Student: A loop phenylalanine stands out on this target, a restriction endonuclease from an unclassified Acinetobacter, or possibly one domain of it. The binder is an antibody Fv, numbered sequentially along each chain.

Target sequence: MNTSLIEVKDQFEVKYAVIGTFNTSQHASNLSQINIKFITVDNENIRPSFDLNFHSLNTGKIYQLI

Starting design: VH: QVHLVQSGSELKKPGASVKVSCKASGYTFTSFTLKWVRQAPGQGLEWMGWIRRDTGKPAYAQGFTGRFVFSLDTSVDTAFLEISSLKTEDTGIYYCATDLVTPSEDGDNFRKERAVWGRGTLVTVSS VL: QSVLTQPPSASGTPGQSVNISCSGSSSIIGFNDVYWYQQLPGTAPKLLIYRDDERASGVPDRFSGSKSDTSASLAISGLRSEDEADYYCATPDVSKQLGLFGGGTKLTVL

Backbone model:
Amino acid sequence: MNTSLIEVKDQFEVKYAVIGTFNTSQHASNLSQINIKFITVDNENIRPSFDLNFHSLNTGKIYQLI
Amino acid sequence: QVHLVQSGSELKKPGASVKVSCKASGYTFTSFTLKWVRQAPGQGLEWMGWIRRDTGKPAYAQGFTGRFVFSLDTSVDTAFLEISSLKTEDTGIYYCATDLVTPSEDGDNFRKERAVWGRGTLVTVSS
Amino acid sequence: QSVLTQPPSASGTPGQSVNISCSGSSSIIGFNDVYWYQQLPGTAPKLLIYRDDERASGVPDRFSGSKSDTSASLAISGLRSEDEADYYCATPDVSKQLGLFGGGTKLTVL
Repeated sequence: MNTSLIEVKDQFEVKYAVIGTFNTSQHASNLSQINIKFITVDNENIRPSFDLNFHSLNTGKIYQLI
Repeated sequence: QVHLVQSGSELKKPGASVKVSCKASGYTFTSFTLKWVRQAPGQGLEWMGWIRRDTGKPAYAQGFTGRFVFSLDTSVDTAFLEISSLKTEDTGIYYCATDLVTPSEDGDNFRKERAVWGRGTLVTVSS
Repeated sequence: QSVLTQPPSASGTPGQSVNISCSGSSSIIGFNDVYWYQQLPGTAPKLLIYRDDERASGVPDRFSGSKSDTSASLAISGLRSEDEADYYCATPDVSKQLGLFGGGTKLTVL
């Protein structure tokens, strides 16, 4: 798994630099390159929802990729 | 409470247009992506796409990139689905939906993911 | 195949357990969280399971979810007549920034 700093914002338009953790796609038939597995905010690993948002269960904040 | 209130049923002829509304009540439009889902009679759910509240940019699933337009009016917390050049195969129920994280409805203090769905708008297209 | 595949129907009697399967590629099922929805006749879908195995608020513990690399399962124990509904699996496809629904399973309680 690869990590990098990424920029996100919450539902109040506040921006954060957070660590993204990414899967490398193992299927060559898809041009999918790097899939985000979760973001880490304040030691919470937040997996994407069906709406493709990152919903903190600890705080109730909703993060979106910029 | 967060609710999505959809406009009433529509009866249209082929070639017409329709505009379905989805009004948020409560604390919905400040923080989410709103998706649209179609269900043809007797069929399963089809994910049509979504619109981001913050940018107003839609994304459409394959098969919905032509005659289907998502839009927002944030001044009245309302999303719209417009379908042009209606065909009989567009007949179905159209849902708007979003995901939230809220306290449990069971009265405990744990936060859980929650889905909020409109009741659906029936669009009937017949000659 | 990139499509989520469900059996079109399932059945059981009150008190039994049933499992509803959802099959897909490892790049869809293995990489992404699986969601389960219940749709009672004439109603909007209702979220049952999120993040593969977490119950949504108000969902009884007789509903449970599980997942392997290419398959997900919704288990319903203590089957009741009110469980007669259509059931859909769903996943985000994060790589395409789109969602997917399975074809749905009609559960009949006999």

How does the antibody hold that ring?

Tutor: Target F50 lies against heavy K35 and W47 and light Y35, Y37, A90, P92 and F101. All the structures and binding changes we discuss are predictions, not measurements.

Student: Does heavy F110->K + light F31->D weaken predicted binding?

Tutor: No, it strengthens it greatly, so this candidate becomes the parent, our running best. In CDR-L1, light F31 only grazes a polar patch, whereas D31 forms a salt bridge with target K37 and a backbone hydrogen bond to R47. An acid plausibly suits these basic neighbours. Heavy 110 makes no steady contact either way, but neither mutation is isolated.

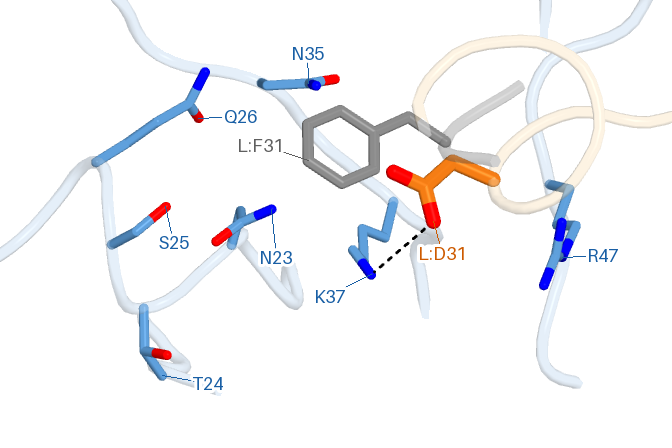
Light F31->D near target K37 and R47, with the old side chain gray, the new one orange and target residues blue. These views use one predicted model apiece and draw its polar contacts as dashes; the text follows the consensus of the predictions, so the two can differ.

Student: Assume light L98->R is introduced. Is binding predicted to drop?

Tutor: No, it's predicted to rise, and we carry it forward. Both side chains at this CDR-L3 position merely brush target L52, so the contacts don't explain the gain.

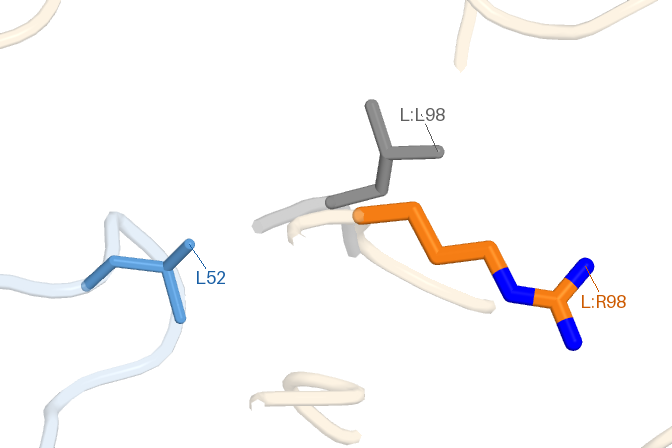
Light L98->R beside target L52.

Student: Is heavy S31->G + heavy T98->R + light D31->E + light D33->K an improvement on the parent?

Tutor: No, it's predicted to be a big step backward. Light 31 loses its backbone hydrogen bond to target R47, and light 33 stops packing against that arginine. Lysine may be repelled there, though the heavy mutations, which barely reach the target, could also contribute.

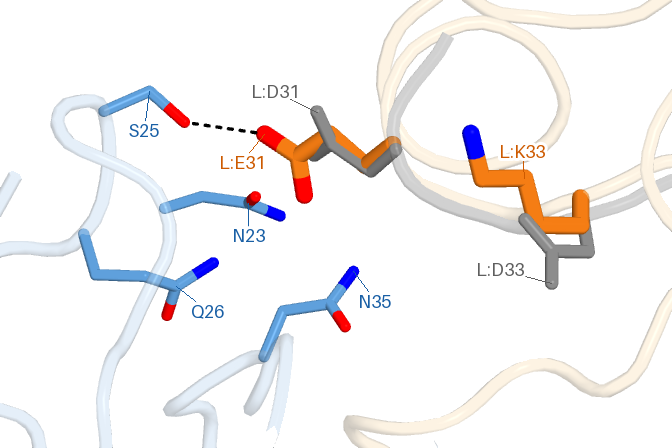
Light D31->E + light D33->K with target N23, S25, Q26 and N35, the old binder laid onto the new pose.

Student: Would you keep heavy R53->T + heavy D99->F + heavy R111->F + light N32->S?

Tutor: Keep it; predicted binding improves, making this the parent. In CDR-H3, D99 sits near the like-charged target D51, while F99 packs against F50 and D51. Heavy F111 covers the target loop from L57 to G60 and bonds backbone to backbone with L57. The other mutations make little or no contact. Less repulsion and better packing probably help, but the credit can't be divided.

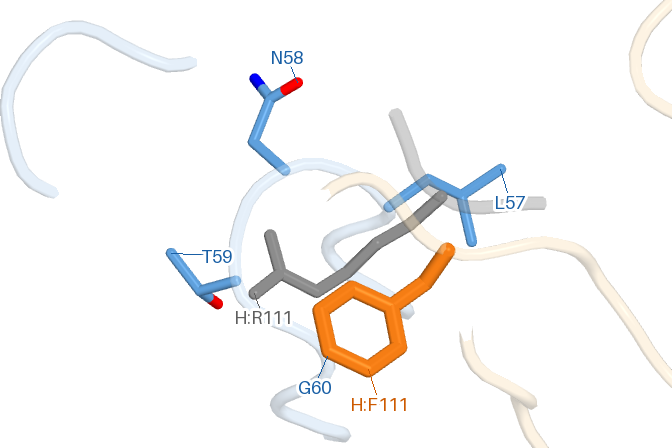
Heavy R111->F against target L57, N58, T59 and G60.

Student: How do you rate heavy T33->N + heavy D54->Y + heavy V101->F + light D93->Y for affinity?

Tutor: Strongly negative, the prediction says. The new residues all add contacts, but the pose shifts, heavy 54 gives up its salt bridge with target K9, and heavy S31 loses its hydrogen bond to Q11. The bulkier rings may not fit the parent's arrangement.

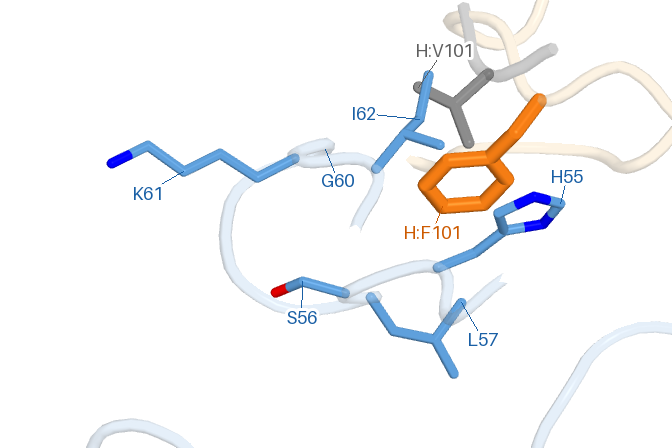
Heavy V101->F among target H55, S56, L57, G60 and I62.

Student: Does heavy F99->Y + heavy F111->A + heavy E113->Y + light R98->L weaken binding?

Tutor: Yes, severely in the model. Heavy Y99 leaves target F50 and D51 for H55. Heavy A111 keeps the backbone bond but loses the ring's packing, and heavy 113 loses its hydrogen bonds to target S49 and H55. An earlier gain is also reversed at light 98, so there are several suspects.

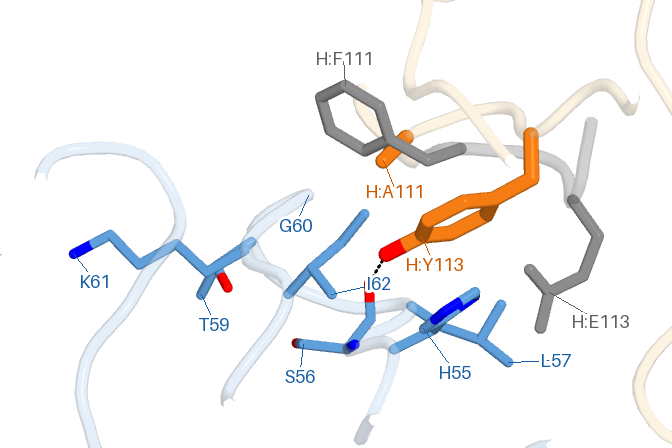
Heavy E113->Y + heavy F111->A near target H55, S56, L57 and I62.

Student: With heavy V101->D + heavy E113->Y, is binding predicted to drop?

Tutor: No, it's predicted to stay level, and the parent stands. Heavy D101 loses contact with target G60 but hydrogen-bonds to H55. Heavy Y113 trades the glutamate's bonds to target S49 and H55 for bonds to D51. The exchanges may balance.

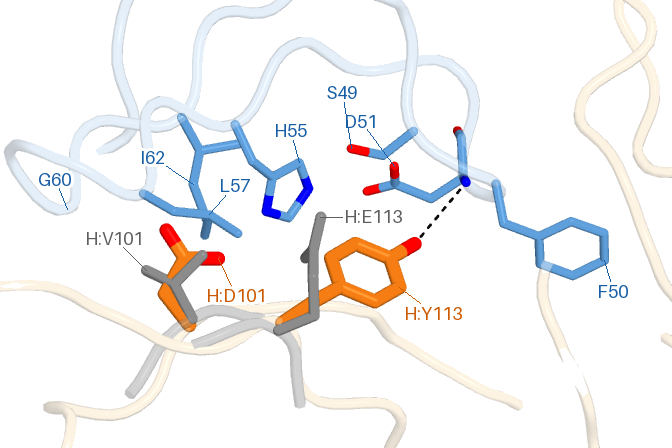
Heavy V101->D + heavy E113->Y around target S49, D51 and H55.

Student: Does heavy F32->I + heavy K110->I + light T91->I + light L100->F improve on the parent?

Tutor: No, it's modelled as far worse, with a shifted pose. Heavy 32 stops packing on target Q11 and I62, and heavy 110 loses the hydrogen bond to N58 that it makes in this parent. Neither light mutation gains a grip on target F50 to compensate.

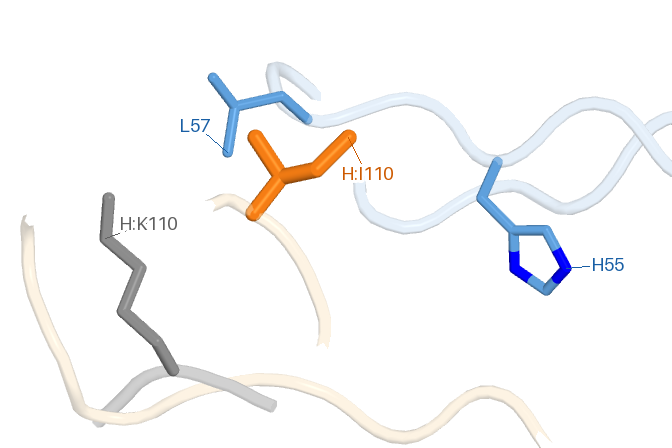
Heavy K110->I near target H55 and L57, the old binder laid onto the new pose.

Student: Keep or drop heavy K112->E + heavy E113->Y?

Tutor: Drop it; predicted binding suffers badly. Heavy 112 only skims target L57 with either charge. Heavy Y113 rests on target S49 and H55 without the glutamate's hydrogen bonds, and this time finds none with D51.

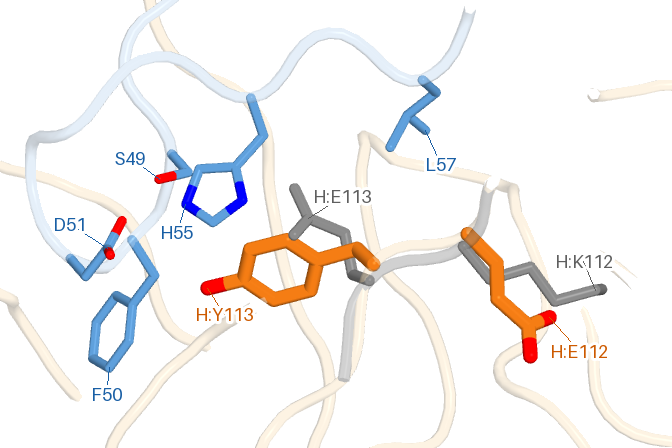
Heavy K112->E + heavy E113->Y near target S49, H55 and L57.

Student: Is heavy V101->D alone positive, negative or null?

Tutor: Null, going by the prediction. Aspartate gives up packing on target L57 and G60, keeps I62 and hydrogen-bonds to H55. That histidine's polar ring may be why a small acid can replace valine.

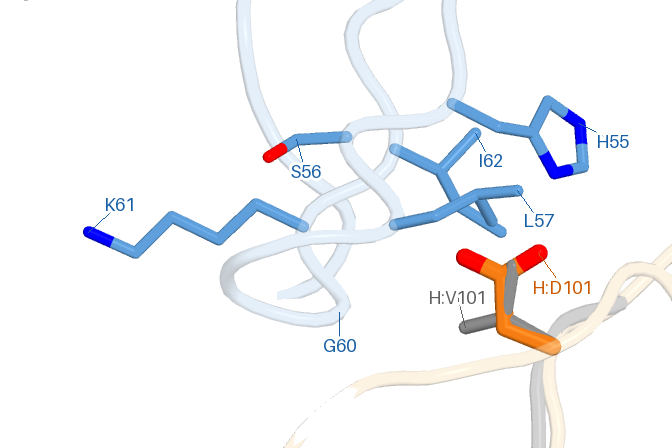
Heavy V101->D with target H55, L57, G60 and I62.

Student: Does heavy F99->H + heavy K112->Y + light Y35->M + light G99->F weaken binding?

Tutor: Yes, the predicted loss is large. Light M35 still touches target F50 but loses the hydrogen bond to its backbone and the packing on S49. Heavy H99 loses target D51, and heavy 112 stays peripheral. Light F99 reaches target F50 while heavy W47 loses it, which suggests a crowded pocket.

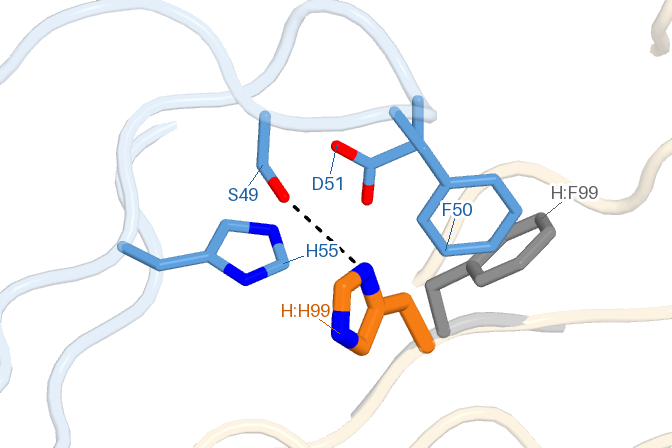
Heavy F99->H beside target F50 and D51.

Student: Assume heavy E113->Y comes alone. Is binding predicted to drop?

Tutor: Yes, sharply. Tyrosine packs on target S49, H55 and L57, but the glutamate's hydrogen bonds vanish. Packing seems a poor substitute here. When this tyrosine accompanies heavy D101, it bonds to target D51 instead, which may explain that level result.

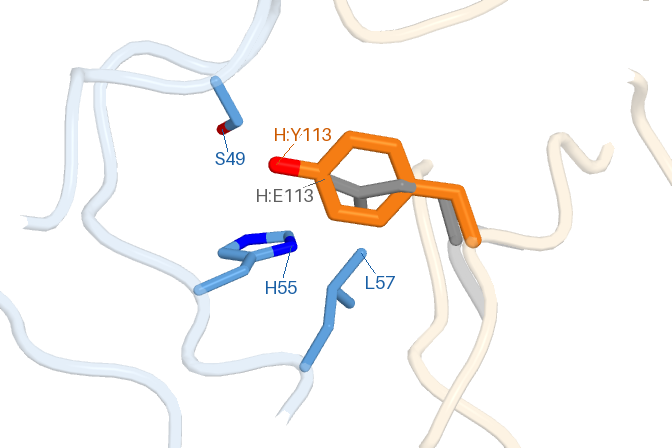
Heavy E113->Y against target S49, H55 and L57.

Student: Is heavy F99->G + light Y35->F an improvement?

Tutor: No, it's a predicted step backward. Glycine removes the ring that packs on target F50 and D51. Light F35 keeps its packing but, lacking the hydroxyl, no longer bonds to the backbone of target F50. Either loss could be responsible.

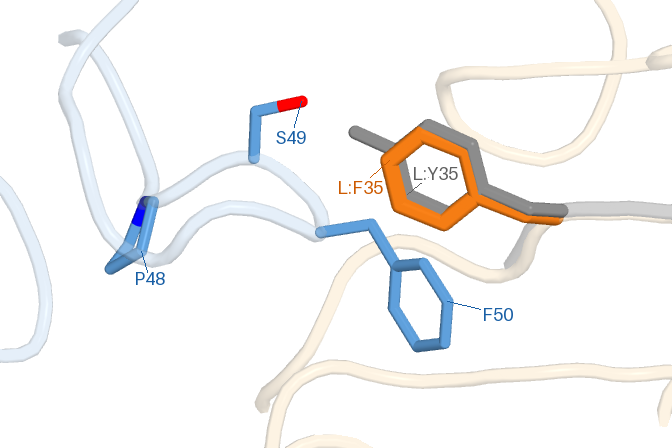
Light Y35->F beside target P48, S49 and F50.

Student: Would you keep heavy K112->E by itself?

Tutor: Drop it; computed binding suffers. Its own faint contact with target L57 is unchanged, but heavy K110 loses its bond to N58 and heavy E113 lets go of H55. The charge reversal may unsettle CDR-H3.

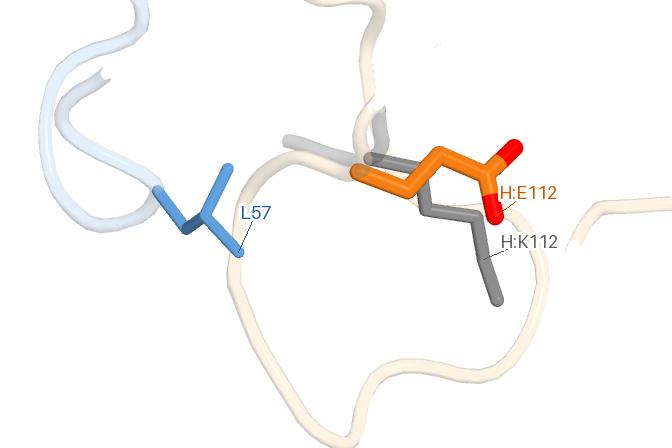
Heavy K112->E near target L57.

Student: Rate heavy S31->A + heavy T33->D + heavy F111->Y + heavy E113->Y.

Tutor: Null, as predicted, so the parent stays. Heavy A31 loses the hydrogen bond to target Q11, D33 gains bonds to N53 and Q64, and Y111 keeps most of the loop packing. Heavy Y113 again bonds to target D51, consistent with its needing a polar partner.

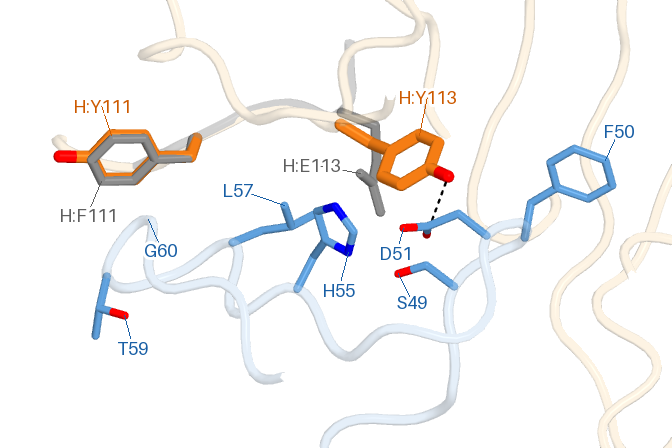
Heavy F111->Y + heavy E113->Y near target D51, H55, L57 and T59.

Student: Does light T91->A + light R98->Y weaken binding?

Tutor: Yes, in the model it does. Before and after, these positions only graze target F50 and L52, respectively. Light P92 loses its packing on target P48, but the contacts offer no clear cause.

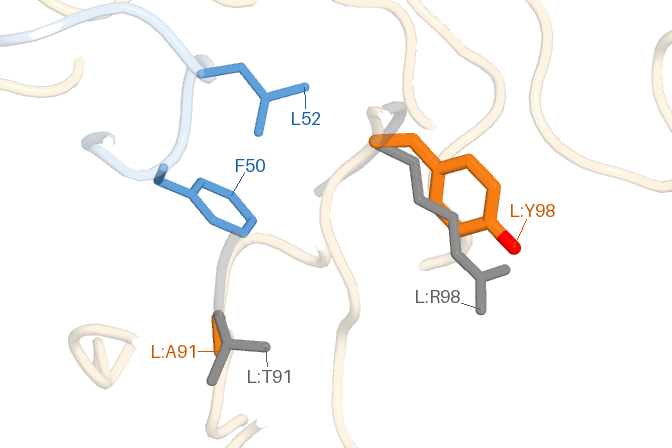
Light T91->A + light R98->Y near target F50 and L52.

Student: Suppose heavy T33->D comes alone. Is binding predicted to drop?

Tutor: No, it should stay level. This CDR-H1 position goes from brushing target N53 and Q64 to hydrogen-bonding with both, while heavy E113 loses H55. That loss, or the cost of taking an acid out of water, may cancel the gain.

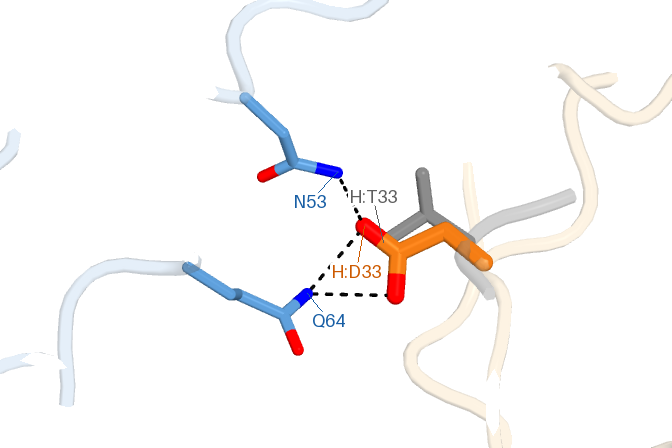
Heavy T33->D with target N53 and Q64.

Student: Is heavy V101->D + light I28->L an improvement?

Tutor: No, it's predicted to be on par. Heavy D101 again swaps some packing for a bond to target H55, and light 28 has no steady contact in either form.

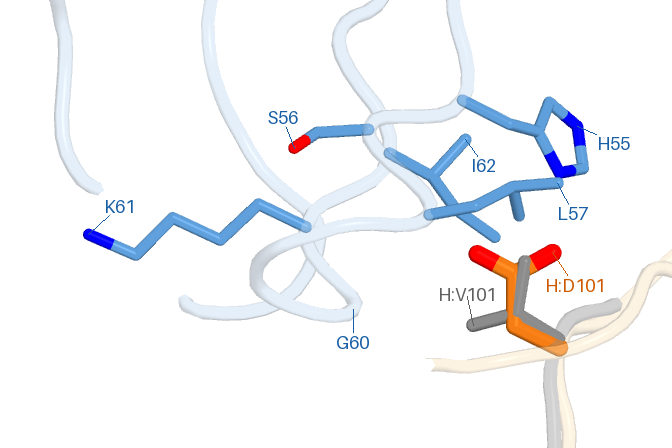
Heavy V101->D near target H55, L57 and I62.

Student: Which design comes out best?

Tutor: The fourth candidate, predicted to bind far better than the start, with a confidently modelled interface. It carries heavy R53->T + D99->F + F110->K + R111->F and light F31->D + N32->S + L98->R.

Final design: VH: QVHLVQSGSELKKPGASVKVSCKASGYTFTSFTLKWVRQAPGQGLEWMGWIRTDTGKPAYAQGFTGRFVFSLDTSVDTAFLEISSLKTEDTGIYYCATFLVTPSEDGDNKFKERAVWGRGTLVTVSS VL: QSVLTQPPSASGTPGQSVNISCSGSSSIIGDSDVYWYQQLPGTAPKLLIYRDDERASGVPDRFSGSKSDTSASLAISGLRSEDEADYYCATPDVSKQRGLFGGGTKLTVL

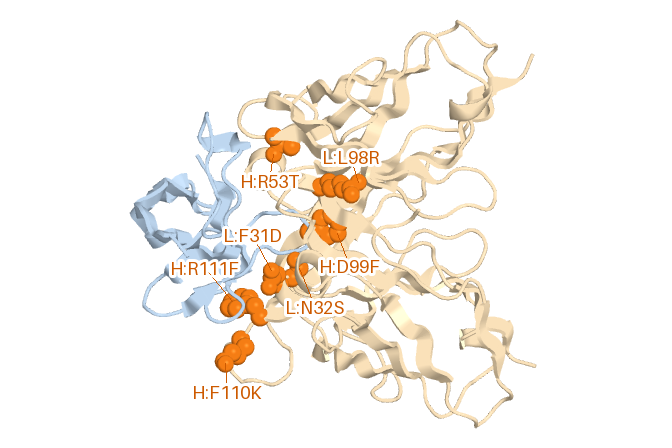
The final complex, with the target pale blue, the binder pale orange and side chains that differ from the start as orange spheres.

Student: So what does this target want from a binder?

Tutor: The predictions favor an aromatic pocket for target F50, including heavy F99 and light Y35 with its hydroxyl. They favor a ring at heavy 111 over the target's L57 loop, aspartates at light 31 and 33 facing K37 and R47, and another at heavy 54 facing K9. Most of these preferences are inferred from grouped mutations.

Single mutations support heavy E113, which bonds to target S49 and H55, along with heavy K112 and light R98, though those two barely touch the target. Heavy 33 and 101 tolerate aspartate without benefit. The predictions argue against a positive charge at light 33, an acid at heavy 112, extra bulk that disturbs the pose, and trading hydrogen bonds at heavy 113 for packing alone.